# Nanobody substitutions against a Fis family regulator

The target was a Fis family transcriptional regulator from Pseudoalteromonas, possibly a single domain of it.

Target sequence: MRKTDKKKDNTLRKALTRFCNEHCEPLSGFEWLTHVIDWQRADNIKVIVVFTTDEQLRSFLGSQMRPQLEAQLMAVLKAEDLAMHNPKKQIVYDTEQQCKVGHNGNWARRLSHL

Starting nanobody, numbered sequentially rather than by an antibody scheme: QLQLVESGGGLVQPGGSLRLSCEASGFTVSNYINGWYRQAPGKQRELVAFIYRRGTTDYADSVKGRFTISRDNAKNTVYLQMNSLRPEDTAIYYCATYGSGRVAARNLELYWGKGTPVTVSS

Computed backbone of the complex, before any changes:
Amino acid sequence: MRKTDKKKDNTLRKALTRFCNEHCEPLSGFEWLTHVIDWQRADNIKVIVVFTTDEQLRSFLGSQMRPQLEAQLMAVLKAEDLAMHNPKKQIVYDTEQQCKVGHNGNWARRLSHL
Amino acid sequence: QLQLVESGGGLVQPGGSLRLSCEASGFTVSNYINGWYRQAPGKQRELVAFIYRRGTTDYADSVKGRFTISRDNAKNTVYLQMNSLRPEDTAIYYCATYGSGRVAARNLELYWGKGTPVTVSS
Repeated sequence: MRKTDKKKDNTLRKALTRFCNEHCEPLSGFEWLTHVIDWQRADNIKVIVVFTTDEQLRSFLGSQMRPQLEAQLMAVLKAEDLAMHNPKKQIVYDTEQQCKVGHNGNWARRLSHL
Repeated sequence: QLQLVESGGGLVQPGGSLRLSCEASGFTVSNYINGWYRQAPGKQRELVAFIYRRGTTDYADSVKGRFTISRDNAKNTVYLQMNSLRPEDTAIYYCATYGSGRVAARNLELYWGKGTPVTVSS
């Protein structure tokens, strides 16, 4: 990773930290989030939002909190000059339960294909 | 610097009990997902138990009902109470945590302790 990309990524991580504290922590079952970005093609950014259980994620996905969260996330990214053009593909939801079953709790391995 | 130090392993007879401890420094355990993994000789390291940031727990099927993970936030320590131990529980037990807590991890790697050996033998 180049020095300028590391600096951009650190700025983005700080912005996503504030987003999580303000908008994700109130969500039942929210565990953590991460982003995957190639700074040479930053419009391909993905944000992975991880919930504890499948049931909690299913409840969130069927609620009014989903479009509200996604709008706030897109606003945060836009403020970082990262327009998310295809949120249906670029916002990825997952669970700790699925990572346990499929990847022995190893998120680096589970997300290595993104 | 993030550190995880396991203790409490040893030799125990089948049906016995042990309590493993994992003291953390450099971070607050309740802000992270904490877990126990184990590795028997010749096998891959496998998940044993998780405790999530908000206190919900989960277990491998092979230990459910016999093992209990817990957390003491005042001591910054994670525990694994192991009851009704069997020879197949023999392994090195590792404390693990996710390296970023609730927010954007760059590398998504588990942080590991050095391990504490547990031998269950008649």

All structures and outcomes here were computed predictions, with no experimental check.

## CDR3 and the target's helices

Trial 1 made V103P and A105S in the binder's CDR3. V103 had rested against target L16 and T17, while A105 grazed target T34. With the pair applied, predicted binding went down, so the starting design remained the template, the best design so far. P103 shifted to target C20 and L33, and S105 made only glancing contacts. Proline may have bent the loop unfavorably, though its effect was not isolated.

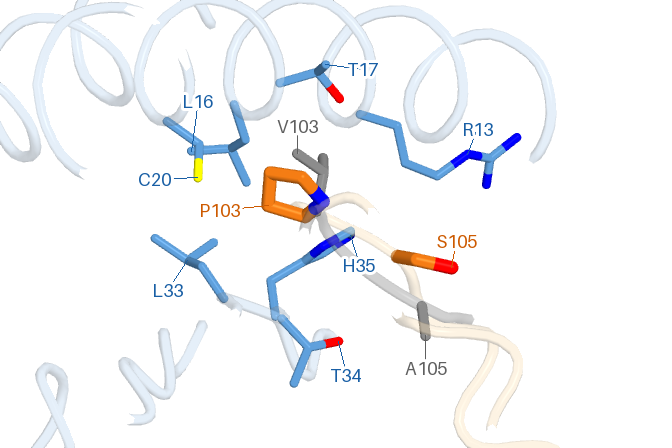
V103P and A105S near target R13, L16, T17 and L33, with old side chains gray, new ones orange and target residues blue. Only one of the repeated predictions is pictured each time, with dashes for its possible hydrogen bonds; the description keeps to bonds found in a majority of the models.

Trial 2 combined Y98V and R102H. Y98 had hydrogen-bonded to target E96 and leaned on target W107; R102 had a salt bridge to target E25 and hydrogen bonds to target N21 and the L33 backbone. Modelled binding deteriorated versus the template. Both replacements merely brushed the target, probably too short to keep the earlier contacts.

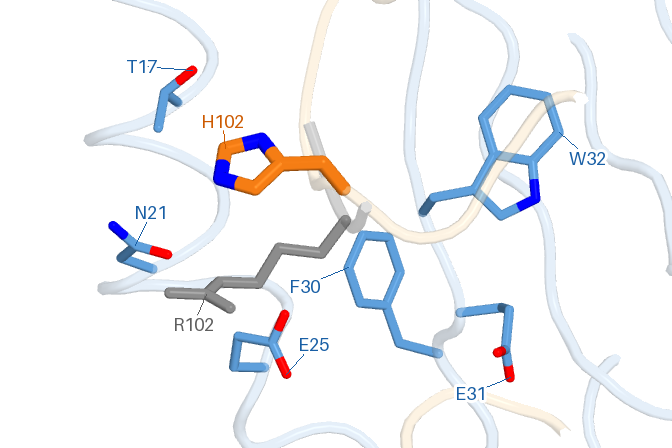
R102H beside target T17, N21, E25 and W32.

## CDR2 and the acidic patch

Trial 3 paired R54Q in CDR2 with Y98V. R54 had formed a salt bridge with target E25 and hydrogen bonds to the backbone of target E25, L27 and F30, while Y98 met target E96 and W107. Predicted engagement was greatly reduced relative to the template. Neither new residue held a lasting contact. Neutral glutamine plausibly served this acidic loop poorly, but Y98V may have shared the cost.

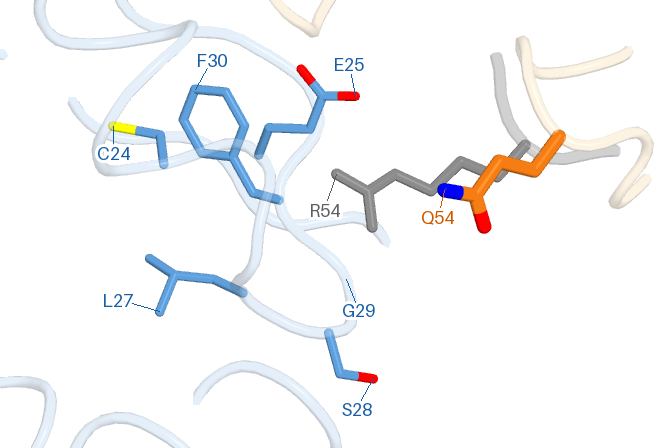
R54Q beside target E25, L27 and F30.

Trial 4 introduced Y52R and V103G. Y52 had nestled among target E31, T52 and E96, and V103 against target L16 and T17. With these substitutions, expected binding fell sharply. The binder could not be placed reliably, leaving no contacts to explain the fall.

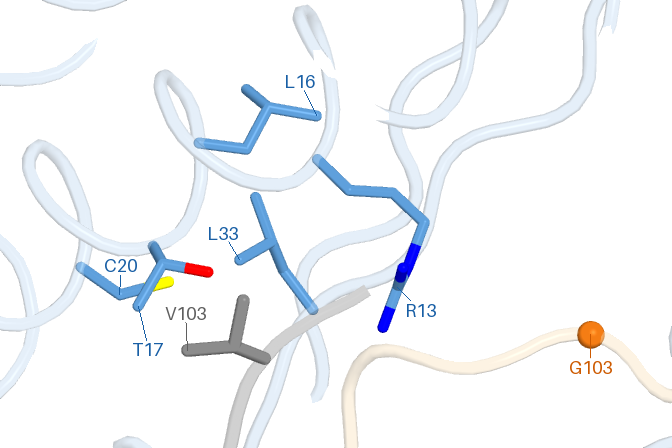
V103G laid onto the template's pose, near target L16, T17 and C20.

Trial 5 tested Y52W alone, at the same site between target E31, T52 and E96. Predicted binding deteriorated severely versus the template. The binding arrangement was again uncertain. The site may have fitted tyrosine too closely to accept a larger ring without its hydroxyl.

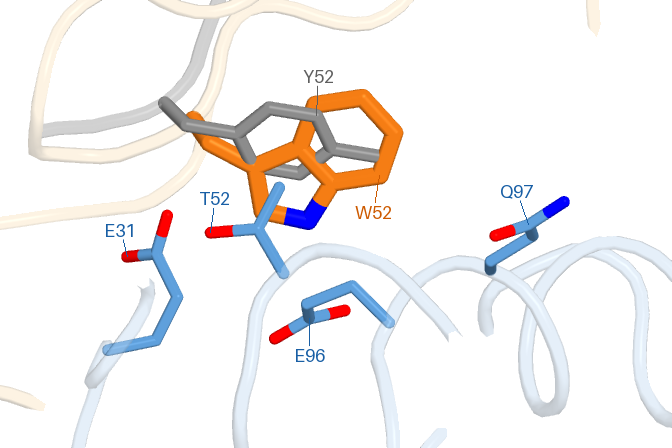
Y52W among target E31, T52, E96 and Q97.

Trial 6 made F50H, Y52H, V103A and A105Q. F50 had lain against target G105, Y52 against target E31, T52 and E96, and V103 against target L16 and T17; A105 skimmed target T34. Computed engagement was far below the template's. No dependable complex emerged, and no single cause could be assigned, although every variant that replaced Y52 had fared this way.

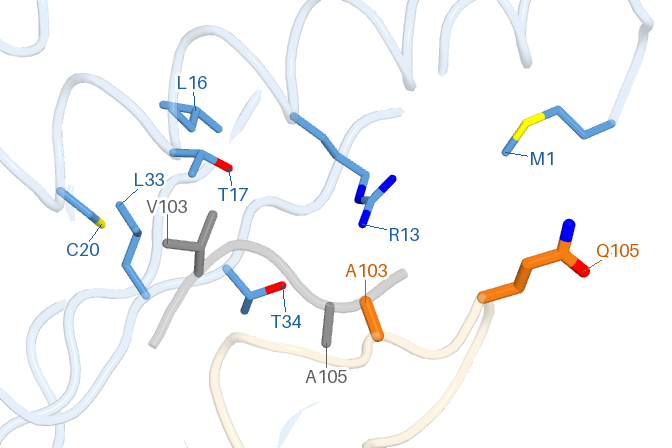
V103A and A105Q laid onto the template's pose, near target R13, L16, T17 and T34.

## Around target R13 and W32

Trial 7 reversed a CDR3 charge with R106E. R106 had made a salt bridge to target D9 and a hydrogen bond to target N10, while lying near the positive target R13. With R106E applied, predicted binding went up, and the variant became the template. E106 gave up those bonds and only lightly touched target R13. Relief of repulsion between the arginines probably outweighed the lost salt bridge.

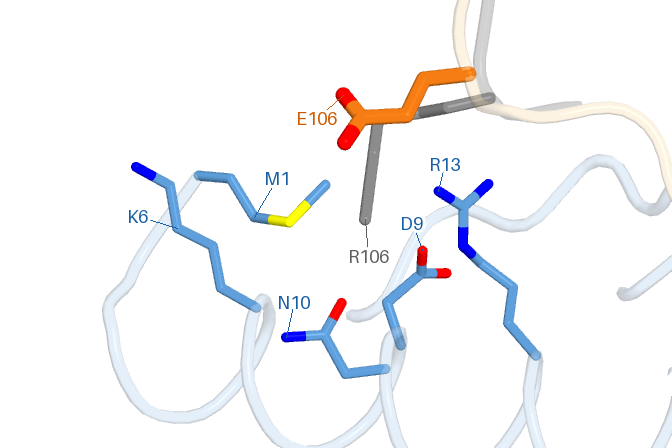
R106E near target D9, N10 and R13.

Trial 8 combined R53N, T56H, A104H and L108M. R53 had bonded to target E25 and E31, and T56 touched target T52. A104 had met target W32 and the L33 backbone, while L108 lay on target W32, W107, A108 and L111. Modelled binding deteriorated versus the template. N53 lost the salt bridge and hydrogen bonds, and M108 lost target A108. H56 and H104 kept the old contacts, the latter adding a backbone bond to target T34. Binder positions 53 and 108 therefore seemed the likelier causes.

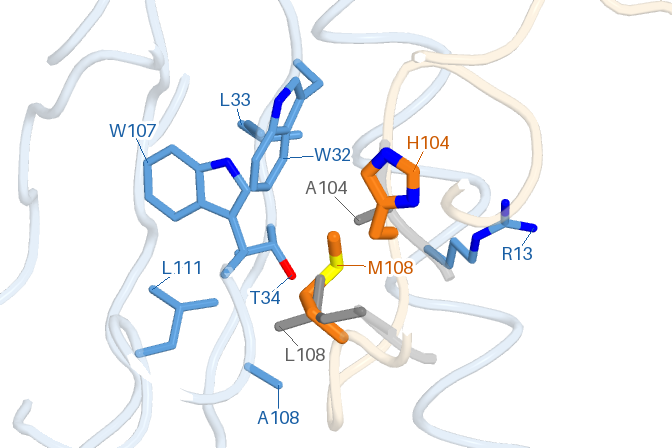
L108M and A104H near target W32, T34, W107 and A108.

Trial 9 made Y98N, R102F, A104G and A105G. Y98 had leaned on target W107, R102 had bonded to target N21, E25 and L33, A104 had met target W32 and L33, and A105 had grazed target R13 and T34. Predicted engagement improved, and all four substitutions entered the template. F102 kept the backbone bond to target L33 and spread over target T17, C20, N21, E25 and W32. The G104 backbone bonded to target R13 and L33, whereas N98 and binder G105 touched little. Aromatic packing, perhaps eased by flexible glycines, may have repaid the lost salt bridge, but the credit could not be divided.

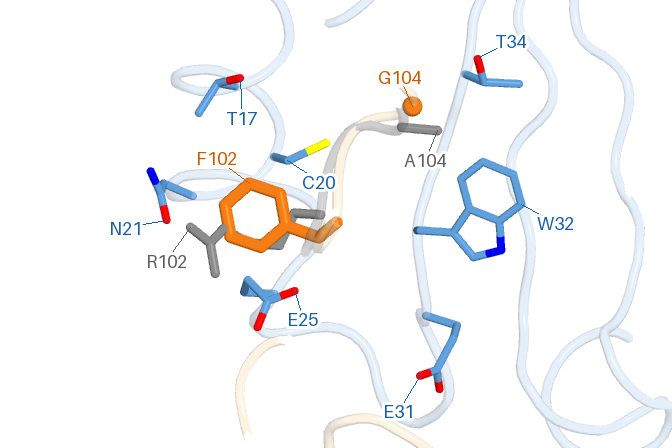
R102F and A104G near target T17, C20, E25 and W32.

Trial 10 paired G104Q with L108M. G104 had made backbone bonds to target R13 and L33, and L108 sat on target W32 and A108. With both applied, expected binding dropped steeply. Q104 traded target R13 for target W32 and T34, M108 added target W107, and F102 slipped off target T17. These shifts did not readily explain so large a drop.

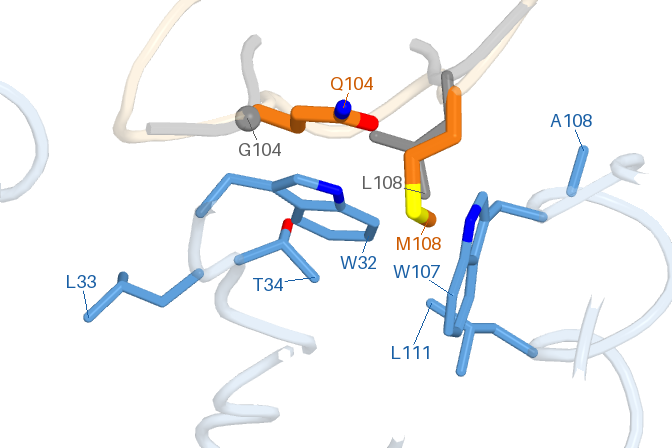
L108M and G104Q near target W32, T34, W107 and A108.

## The charged surface near target E96 and K100

Trial 11 introduced N98R and G99P at CDR3 positions that had no persistent target contact. Predicted binding improved over the template, and both were carried forward. R98 formed a salt bridge with target E96 and lay against target W107. P99 stayed off the target, but the G101 backbone now paired with target E31 and L33, and F102 moved from target N21 and E25 toward target R13. Charge pairing and a proline-stiffened loop could each have helped.

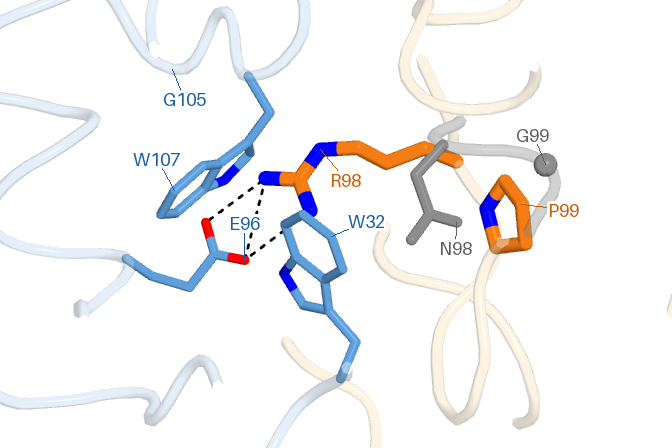
N98R and G99P near target W32, E96 and W107.

Trial 12 tested D58A in CDR2, where D58 had lain against target K100 and formed a salt bridge with it. Computed engagement was comparable to the template's, and D58 was retained. A58 still touched the lysine. The salt bridge apparently added little, as is common when water competes for surface charges.

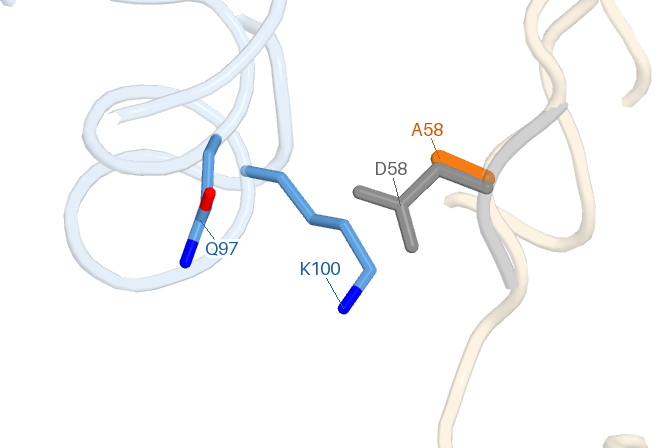
D58A beside target Q97 and K100.

Trial 13 combined R53K and R98D. R53 had formed salt bridges with target E25 and E31, and R98 with target E96. With the pair applied, predicted binding went far down. The binder had no trustworthy placement. Aspartate would likely have repelled target E96, and lysine offers fewer hydrogen bonds than arginine, but the effects were not separated.

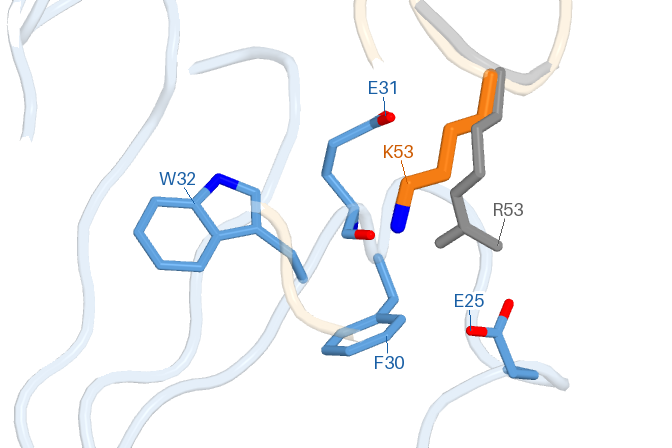
R53K laid onto the template's pose, near target E25 and E31.

## Between the target's helix and strand

Trial 14 made R54G and F102V. R54 had bonded to target E25 and F30, while F102 by now contacted target R13, L16, T17, C20, L33 and H35. Modelled binding deteriorated versus the template. G54 only skimmed target E31, and V102 touched target C20 and F30, with a backbone bond to target L33. Lost polar bonds and reduced packing probably both mattered.

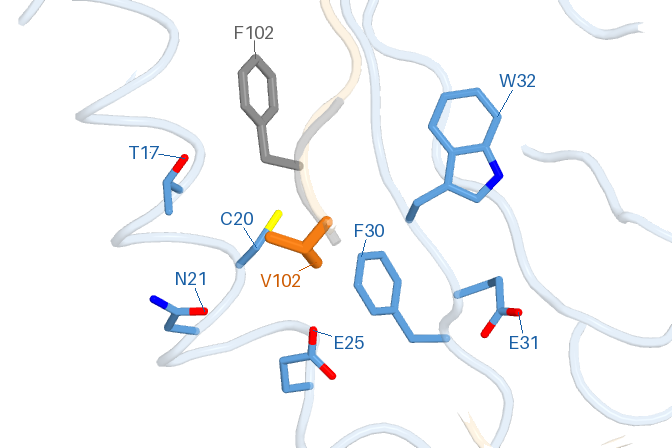
F102V near target T17, C20, F30 and W32.

Trial 15 paired G104Y with L108I. G104 had grazed target R13 and T34, and L108 covered target W32, W107, A108 and L111. Predicted engagement was about level with the template, which was kept. Y104 settled against target R13, while I108 held only target W32 and A108. A gain and a loss may have cancelled, or both changes may have been neutral.

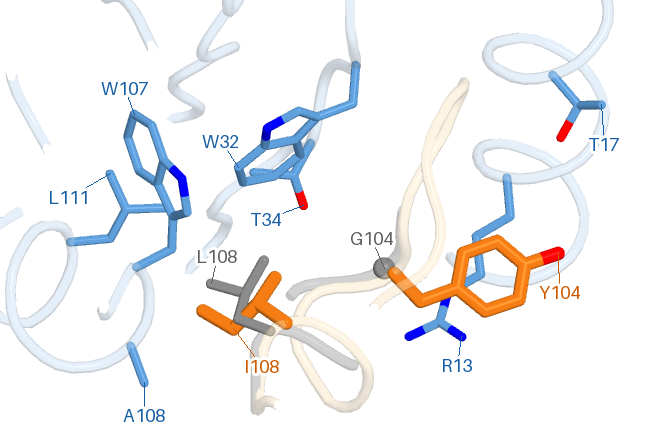
L108I and G104Y near target R13, W32, W107 and L111.

Trial 16 tested F102L alone, replacing the ring that spanned the target's helix at R13 to C20 and its strand at L33 and H35. With leucine in place, expected binding went down. L102 touched target C20 and E25 and bonded to the target L33 backbone. Nearby, V103 regained target L16 and T17, but I33, R53 and G101 each lost an interaction with target E31. The site seemed to need the ring's size and shape beyond simple hydrophobicity.

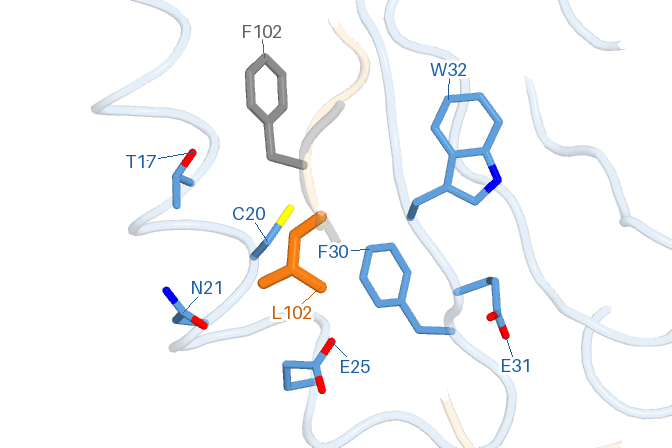
F102L near target T17, C20, E25 and E31.

Trial 17 made S100G and G104L. S100 had brushed target E31 and W32, and G104 target R13 and T34. Predicted binding improved, and this variant became the template. L104 rested against target R13 and G100 remained peripheral, while binder G105 and E106 lost bonds to target T34 and R13, respectively. Leucine may have covered the nonpolar stem of the arginine, or glycine may have relaxed the loop.

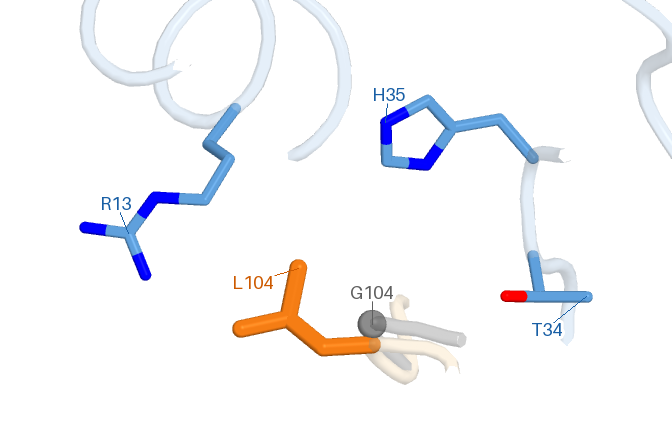
G104L beside target R13, T34 and H35.

## CDR2 at target E25 and E31

Trial 18 tested R54Y. R54 had a salt bridge to target E25 and hydrogen bonds to the backbone of target E25 and F30. Modelled engagement was comparable to the template's, so R54 stayed. Y54 hydrogen-bonded to target E25, suggesting that a long neutral donor could stand in for the charge.

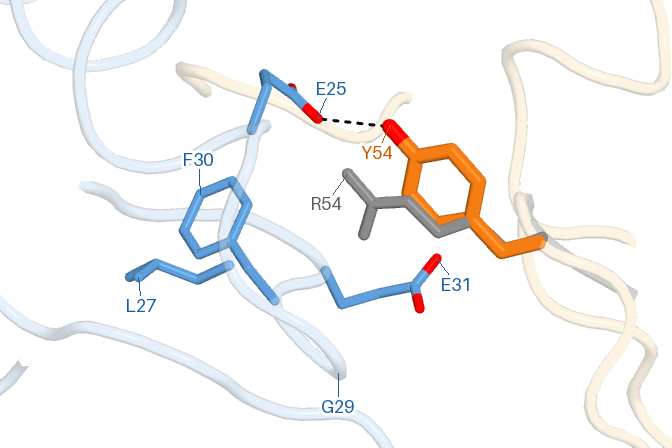
R54Y beside target E25, L27 and F30.

Trial 19 combined R53L and G105S. R53 had formed salt bridges with target E25 and E31, while binder G105 grazed target T34. With both applied, predicted binding went down. L53 kept its packing and its own backbone bond to target E31 but lost the salt bridges, and the S105 backbone bonded to target T34. Removing a positive charge between acidic residues was the likelier cause.

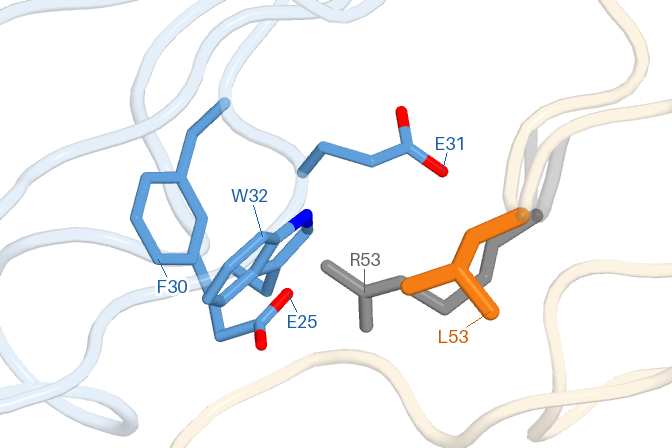
R53L beside target E25, F30 and E31.

## The whole interface

The best design came from trial 17 and carried Y98R, G99P, S100G, R102F, A104L, A105G and R106E, all in CDR3. Its predicted binding was far better than the starting design's, and its interface was modelled with confidence.

Final sequence: QLQLVESGGGLVQPGGSLRLSCEASGFTVSNYINGWYRQAPGKQRELVAFIYRRGTTDYADSVKGRFTISRDNAKNTVYLQMNSLRPEDTAIYYCATRPGGFVLGENLELYWGKGTPVTVSS

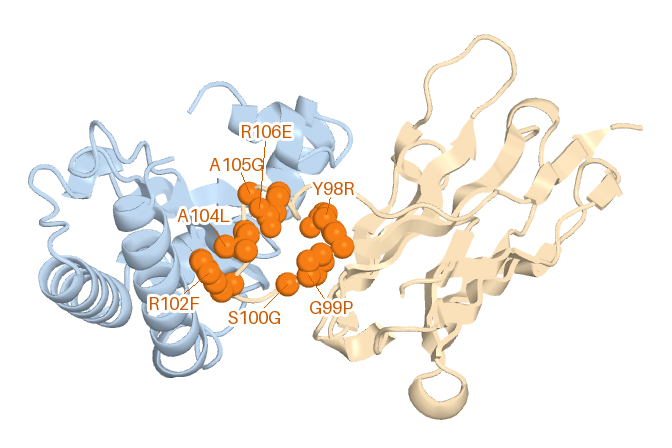
The final complex, with the target pale blue, the binder pale orange and side chains that differ from the start as orange spheres.

The predictions favored a CDR3 whose backbone, at G101 and V103, paired with the target strand from E31 to T34. They preferred phenylalanine at binder position 102, between that strand and the helix, and glutamate over arginine at 106, near target R13. Arginine at 98, facing target E96, and leucine at 104, against target R13, were also favored, though each arrived with another substitution. Leucine at 108 covered the hydrophobic patch around target W32.

In CDR2, the predictions favored tyrosine at 52, arginine at 53 between target E25 and E31, and a hydrogen-bond donor at 54 long enough to reach target E25. The charge at binder position 58 appeared dispensable. Framework residues Y37, R45 and L47 bonded to target N104 but were never varied.

The clearest changes to avoid were tryptophan at binder position 52 and a smaller aliphatic residue at 102. On the weaker evidence of combined substitutions, the predictions also disfavored other replacements of Y52, loss of R53 or V103, glutamine or glycine at 54, aspartate or valine at 98, and methionine at 108.